# Mutating a minibinder against a DUF6916 protein

The target was a DUF6916 domain-containing protein from Xanthomonadales.

Target sequence: MNIAIHEISADTFANLGDGTIDIARADGSRLSLRLHGVSPLGAHGPRPVPPFSAILIAPDGTQLAQGVYALEHPTLGQLELFLVPIAPKDGQPAYEIVFN

Starting binder: QEELLRNLKQFARQTLAFDDDQIERVERDFRQNAGEDISSFVAELFFAILKEIKETYGDDEAVIERQIRLLKRFFRPAAQ

This is the structural model for those sequences.
Amino acid sequence: MNIAIHEISADTFANLGDGTIDIARADGSRLSLRLHGVSPLGAHGPRPVPPFSAILIAPDGTQLAQGVYALEHPTLGQLELFLVPIAPKDGQPAYEIVFN
Amino acid sequence: QEELLRNLKQFARQTLAFDDDQIERVERDFRQNAGEDISSFVAELFFAILKEIKETYGDDEAVIERQIRLLKRFFRPAAQ
């Protein structure tokens, strides 16, 4: 079962059980990211739900370019999301997912 | 060029909350106006999205401002 983009909210990420989500790569490898936090972007946006961003941290040495990645989680299924690299968090590679 | 378009469509759908009709309009507008060189390609993609943002959210300046800020970030070079 796969969550649809329009069903995603800040709670979708806040309620990840173990706080992790995996990137499934084309070469068969997987990269496990941990939820660092979820932040509001404003009181109102183009969606019925409030706009937000989720910040994920990756293992040391991770270098992902901005782009679309296949994310997988047992609760959410598979979804393709656009990730943006940002400044490291606590010395670890960090990425932002935005839903305005 | 096709990879950039694919990434832009997902960005628009996810980040900007565009629906399928908006995505189709943007792609059609882009293909009618884009030249063959890469700088024209990028510029026409940017302007097609910008036009759609303004037409959709014309009265909501806070939403437009945030949409435009996110659009500009999409087209910036990757961070160091």

All structures and changes in binding described here were computed, not measured.

## Design 1: A17G, E52H, E55K

The binder's loop residue Ala17 rested against target Pro46 and Arg47, while Glu52 and Glu55 in helix 3 made no steady contact. The predicted interface was worse than that of the parent, the best design so far, which was therefore kept. Gly17 only grazed that target loop, and binder Val63 lost target Gly45 and Pro46, suggesting looser packing.

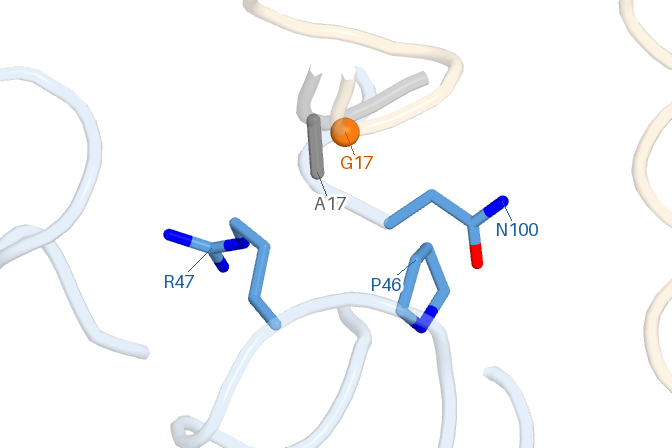
A17G, with the old side chain gray, the new orange, and target Pro46, Arg47 and Asn100 blue. In every panel, a dashed line is a polar contact in that particular model; the description keeps to bonds found in a majority of the models.

## Design 2: F11Q, R13Q, Q14M

In helix 1, Phe11 lay against target Phe82, and Arg13 brushed target Ile5. Gln14 touched target Leu81, Phe82 and Phe99 and hydrogen-bonded to the backbones of Phe82 and Val98. Relative to the parent, the mutations made a far poorer predicted binder. No reliable pose emerged, perhaps because aromatic packing and a hydrogen-bonding amide were removed together.

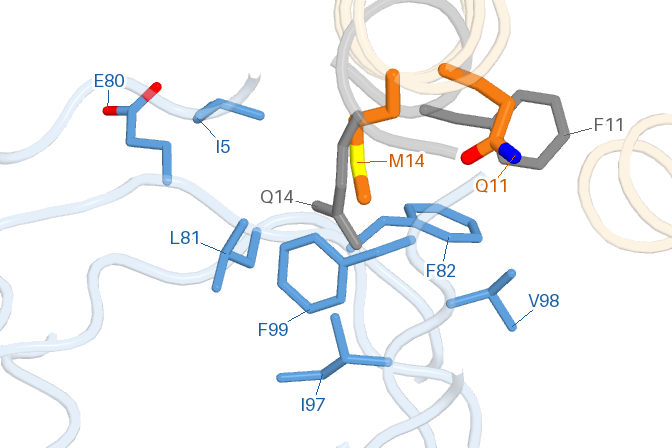
Q14M and F11Q near target Phe82, Val98 and Phe99.

## Design 3: A17Q, R66S, R73V

Ala17 touched target Pro46 and Arg47. In helix 4, Arg66 hydrogen-bonded to target His44 and Asn100, and Arg73 formed a salt bridge with target Glu96. The outcome was a predicted decline in binding. Gln17 kept its partners, Ser66 held only Asn100, and Val73 met target Val84. The shorter side chains probably lacked the arginines' reach and charge.

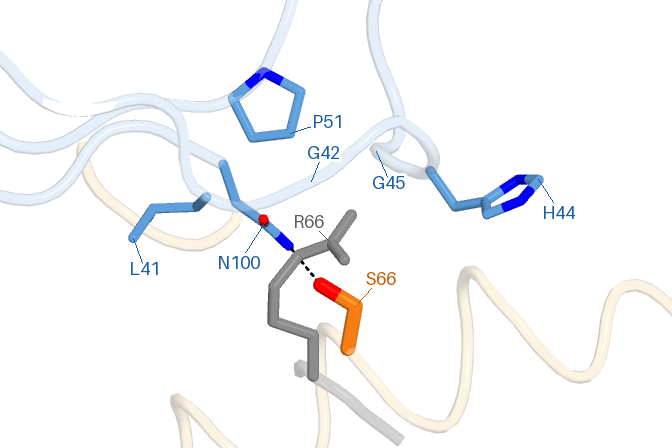
R66S near target His44 and Asn100.

## Design 4: R13N, A17G, R73M

Arg13 grazed target Ile5, Ala17 met target Pro46 and Arg47, and Arg73 paired with target Glu96. The modelled interface was far worse than the parent's. Asn13 gained a backbone hydrogen bond to Arg47 and Met73 touched target Val84, apparently too little to offset the lost salt bridge and Gly17's weaker packing.

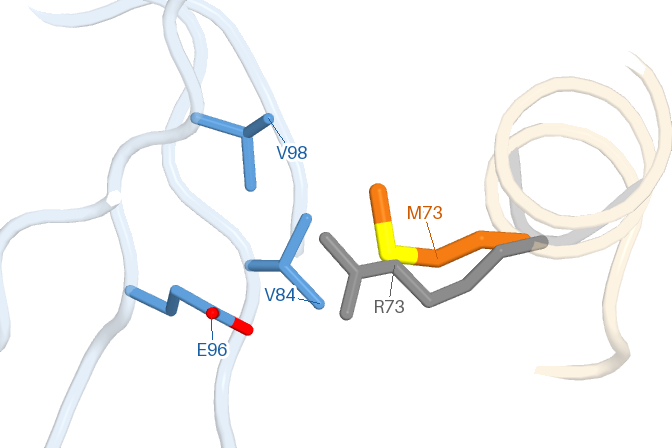
R73M near target Val84 and Glu96.

## Design 5: A17G, R25E, P77N

Ala17 sat against target Pro46 and Arg47; Arg25 in helix 2 and Pro77 in helix 4 had no steady partners. The mutations made a better predicted binder, which became the parent.

Gly17's backbone hydrogen-bonded to Arg47, and Asn77 packed against and hydrogen-bonded to target Gln66. Binder Phe74 also settled against Gln66, and binder Asn7 bonded to the backbone of target Val68. Since A17G had appeared in two poorer designs, the new amide at 77 was a plausible contributor, though it was not isolated.

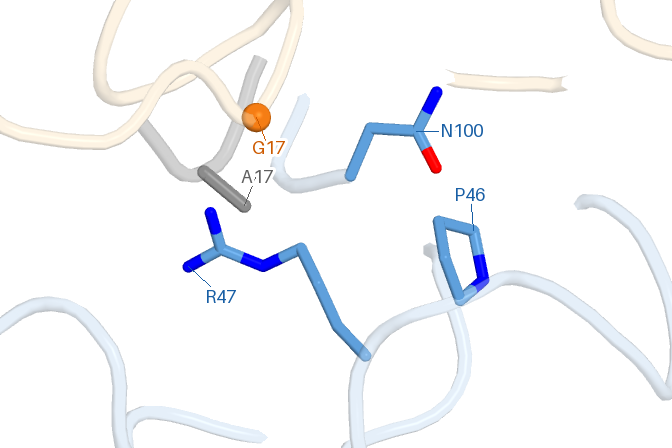
A17G near target Pro46 and Arg47.

## Design 6: T15S, D60N, N77L

Thr15 in helix 1 touched target Val98 and hydrogen-bonded to its backbone, loop residue Asp60 met target His44, and Asn77 held target Gln66. Predicted binding declined sharply. Ser15 only brushed target Pro46 and Asn100, while Asn60 and Leu77 made no lasting contact. Losing all three attachments probably explained the decline.

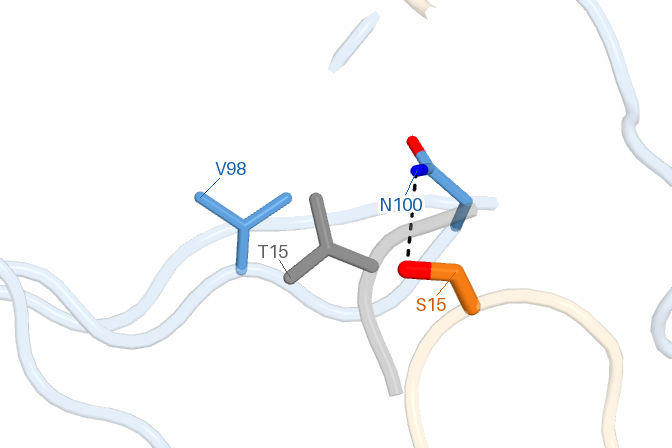
T15S near target Val98 and Asn100.

## Design 7: Y57K, R66K, L70H

Tyr57 in helix 3 lay on target Pro46, Arg66 now hydrogen-bonded to target Leu41 and Asn100, and Leu70 grazed target Val98. The computed interface was far worse than the parent's. The binder could not be placed confidently, possibly because lysine replaces neither tyrosine's ring nor arginine's spread of hydrogen-bond donors.

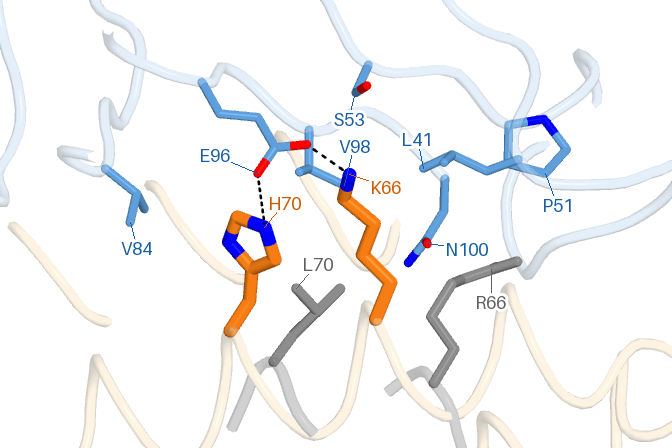
R66K and L70H near target Leu41, Val98 and Asn100.

## Design 8: K9R, Q10F, R66E

Lys9 had no steady partner. Gln10 touched target Val68 and Phe82 and bonded to the backbone of target Glu80, while Arg66 bridged target Leu41 and Asn100. The mutations made a much poorer predicted binder, without a dependable pose. A negative charge at 66 may have been unfavorable near the target's C-terminus.

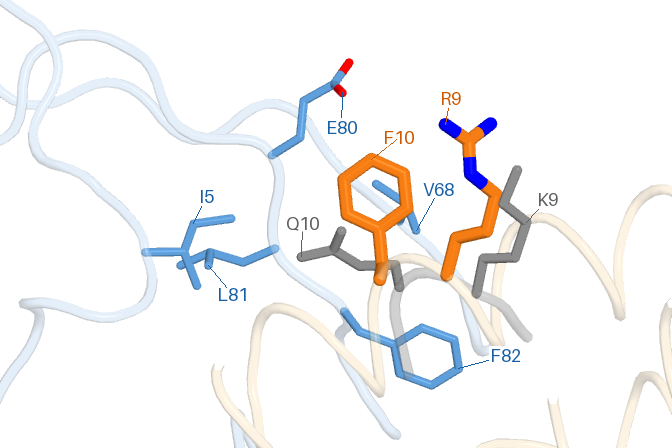
Q10F and K9R near target Val68 and Glu80.

## Design 9: R66H, Q67M, A78R

In helix 4, Arg66 and Gln67 both hydrogen-bonded to target Asn100, and Ala78 skimmed target Gln66. The outcome was a steep predicted decline. No convincing complex formed, perhaps because histidine is shorter than arginine and methionine lacks glutamine's amide.

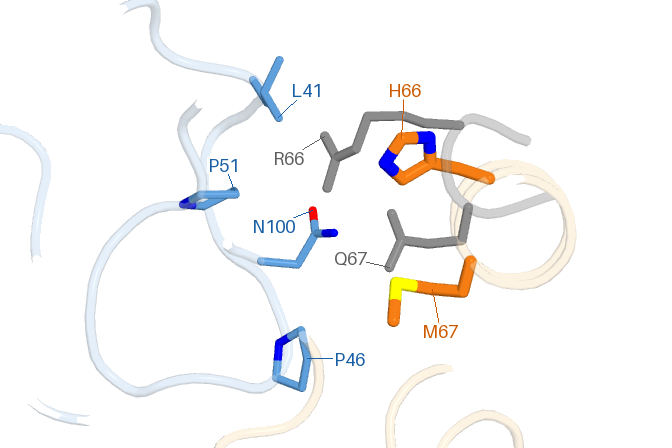
R66H and Q67M near target Leu41 and Asn100.

## Design 10: T15I, D60Y, R66A

Thr15 contacted target Val98, Asp60 target His44, and Arg66 target Leu41 and Asn100. The predicted interface was much worse than the parent's, and its geometry was uncertain. Removing the hydrogen-bonding groups at 15 and 66 was a plausible cause.

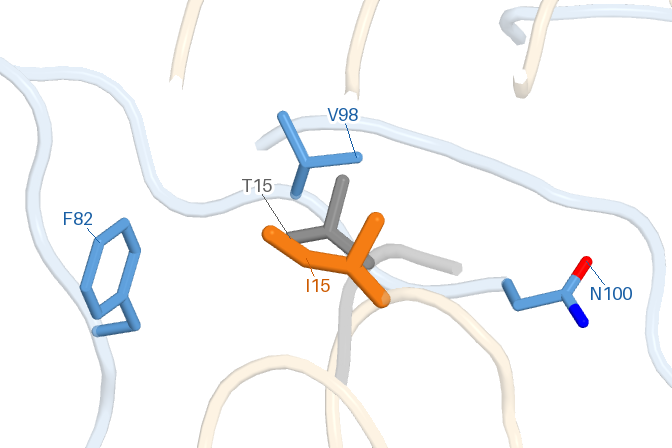
T15I near target Phe82, Val98 and Asn100.

## Design 11: Q10H, L70I, F74Y

Gln10 engaged target Val68, Glu80 and Phe82, Leu70 brushed target Val98, and Phe74 lay against target Gln66 and Phe82. These mutations made a far weaker predicted binder. With no trustworthy pose, contacts could not explain the cost of such modest substitutions.

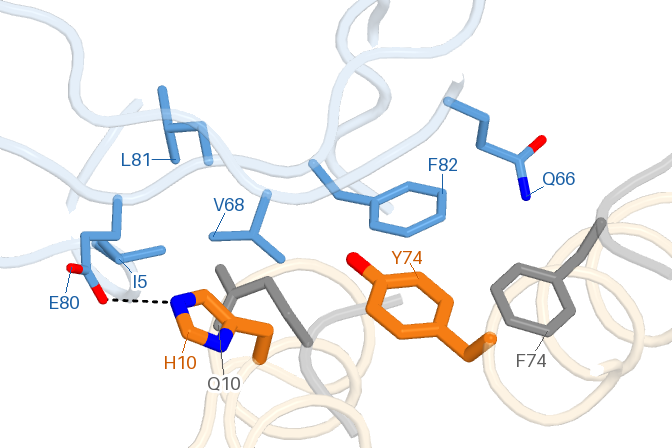
Q10H and F74Y near target Gln66, Val68 and Phe82.

## Design 12: Q10R, F18W, L70M

Gln10 met target Val68, Glu80 and Phe82, whereas loop residue Phe18 only grazed target Arg47, and Leu70 target Val98. Predicted binding fell greatly. The binder's placement was unresolved, so crowding by the larger residues at 10 and 18 remained conjecture.

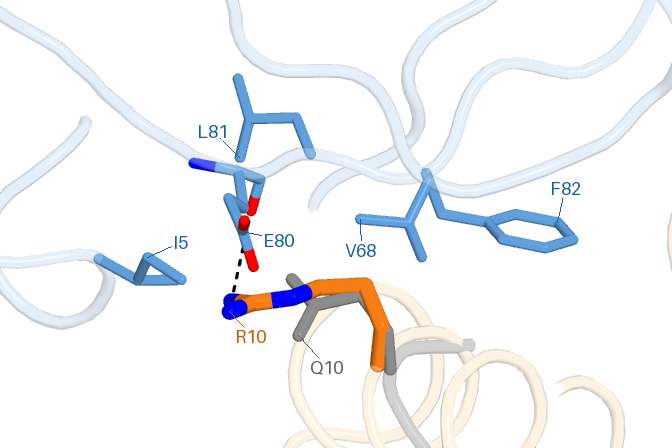
Q10R near target Val68, Glu80 and Phe82.

## Design 13: F11V, D60S, A78V

Phe11 rested on target Phe82 and Asp60 on target His44, while Ala78 brushed target Gln66. The modelled interface was far worse than the parent's. Val11 still reached Phe82, but Ser60 scarcely met His44, Val78 had no partner, and binder Thr15 lost target Val98. The smaller residue at 11 may have shifted helix 1.

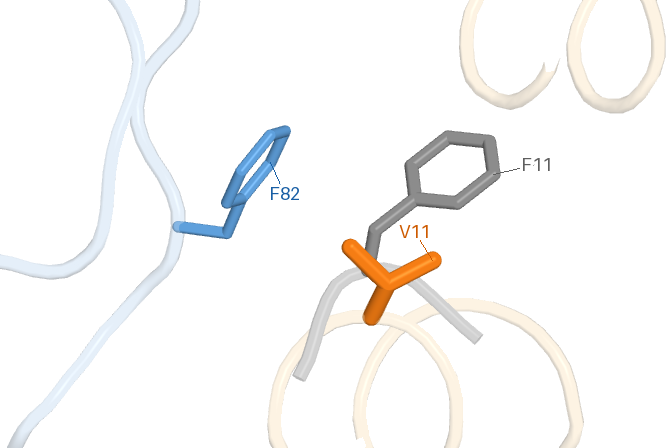
F11V near target Phe82.

## Design 14: Q10F, T15S, Q32A

Gln10 contacted target Val68, Glu80 and Phe82, Thr15 held target Val98, and Gln32 in helix 2 had no steady partner. The mutations made a better predicted binder, and all three were carried forward.

Phe10 packed against Val68 and Glu80 without glutamine's hydrogen bond, and Ser15 preserved the bond to Val98. Binder Arg6 gained packing with Val68 and a salt bridge to Glu80. The broad ring and new charge pair probably suited this patch of target strands. Q10F and T15S had each appeared in a much poorer design, so their effects evidently depended on the accompanying mutations.

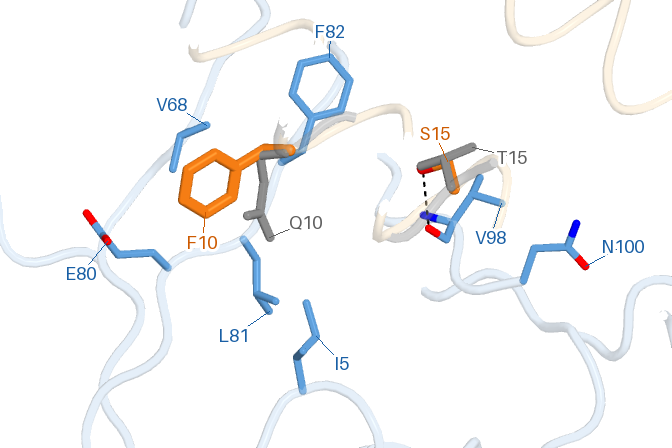
Q10F and T15S near target Val68, Glu80 and Val98.

## Design 15: Q14W, S15Q, N77T

Gln14 contacted target Ile5, Phe82, Val98, Phe99 and Asn100; Ser15 bonded to Val98, and Asn77 to target Gln66. The outcome was a predicted decline. Gln15 retained Val98, and Thr77 touched target Gln66 and Pro85 without a hydrogen bond. Trp14 kept only Ile5, suggesting that bulk could not replace glutamine's bonds to the target backbone.

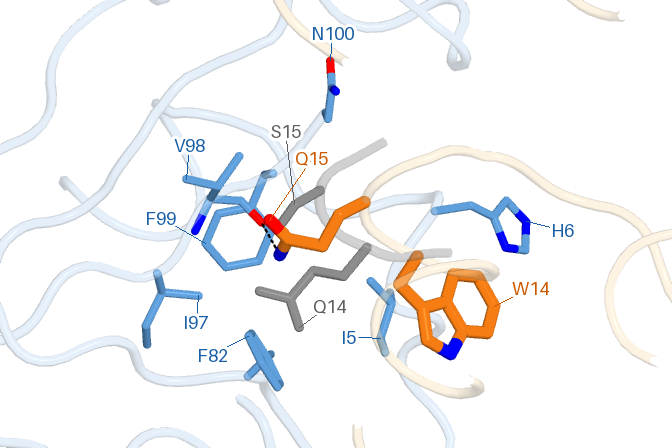
Q14W and S15Q near target Ile5, Phe82 and Val98.

## Design 16: D20E, F30I, T56H

Asp20 and Phe30 in helix 2 made no steady contact, and Thr56 in helix 3 skimmed target Pro46. The computed interface was far worse than the parent's. None of the new residues engaged the target, and binder Arg6 lost target Val68 and Glu80. The effect may have been indirect, through the binder's own packing.

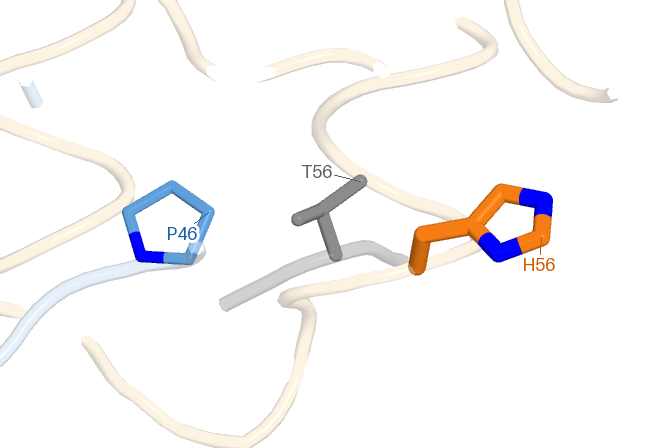
T56H near target Pro46.

## Design 17: R6D, R66Q, L70M

Arg6 paired with target Glu80, Arg66 held target Leu41 and Asn100, and Leu70 now rested on target Val98. The mutations made a far poorer predicted binder, with no reliable pose. Asp6 may have repelled Glu80, and Gln66 may have been too short to bridge both partners.

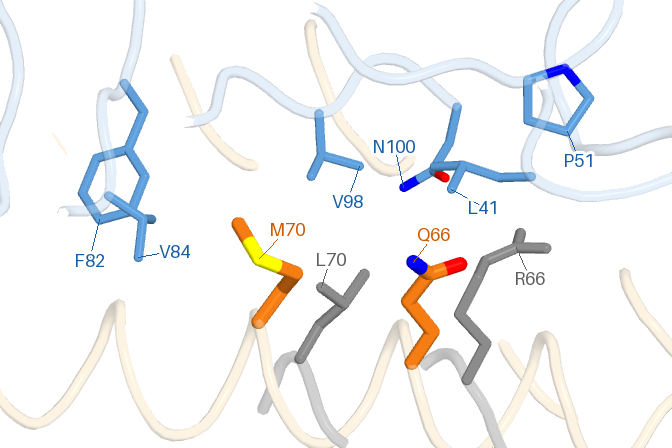
R66Q and L70M near target Leu41, Val98 and Asn100.

## Design 18: S15H, G17D, N77L

Ser15 bonded to target Val98, Gly17 grazed target Asn100, and Asn77 bonded to target Gln66. Predicted binding declined steeply, leaving no credible arrangement. Larger residues at 15 and 17 possibly crowded the interface, while leucine lacked the amide for Gln66.

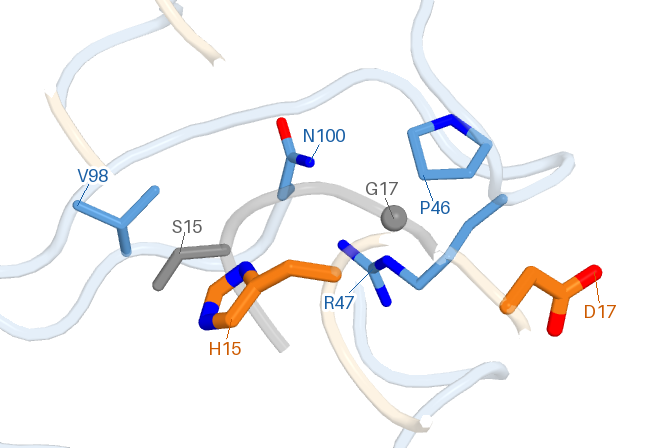
S15H and G17D near target Val98 and Asn100.

## The resulting binder

Design 14 was the best overall, with far better predicted binding than the start and a confidently modelled interface. It carried Q10F, T15S, A17G, R25E, Q32A and P77N.

Final sequence: QEELLRNLKFFARQSLGFDDDQIEEVERDFRANAGEDISSFVAELFFAILKEIKETYGDDEAVIERQIRLLKRFFRNAAQ

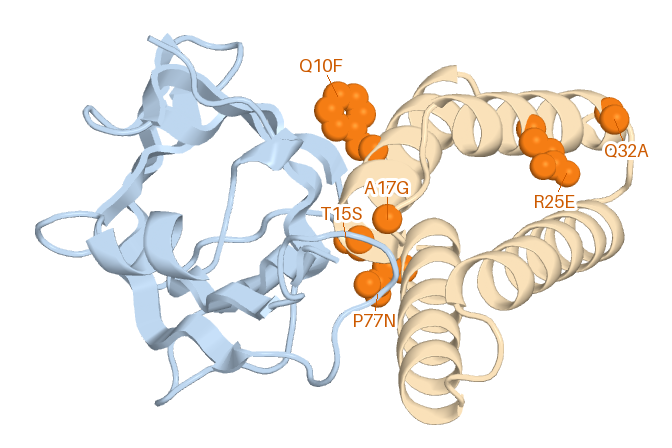
The final complex, with the target pale blue, the binder pale orange and side chains differing from the start as orange spheres.

## What the target wants from a binder

In helix 1, the predictions favored positively charged Arg6 and aromatic Phe10 against target Val68 and Glu80, and aromatic Phe11 against target Phe82. They also favored the Gln14 amide and a small hydroxyl residue at 15 for bonding to the target's strand backbones.

In helix 4, they favored long, polar Arg66 and Gln67 at target Asn100, assisted by Tyr57 from helix 3. Hydrophobic Leu70 and Phe74 covered target Val98 and Phe82, Arg73 paired with target Glu96, and the Asn77 amide met target Gln66.

The predictions argued against replacing Arg66, Gln14 or Phe11, removing either salt bridge, or putting leucine at 77. Every such design fared worse, although each carried other mutations too.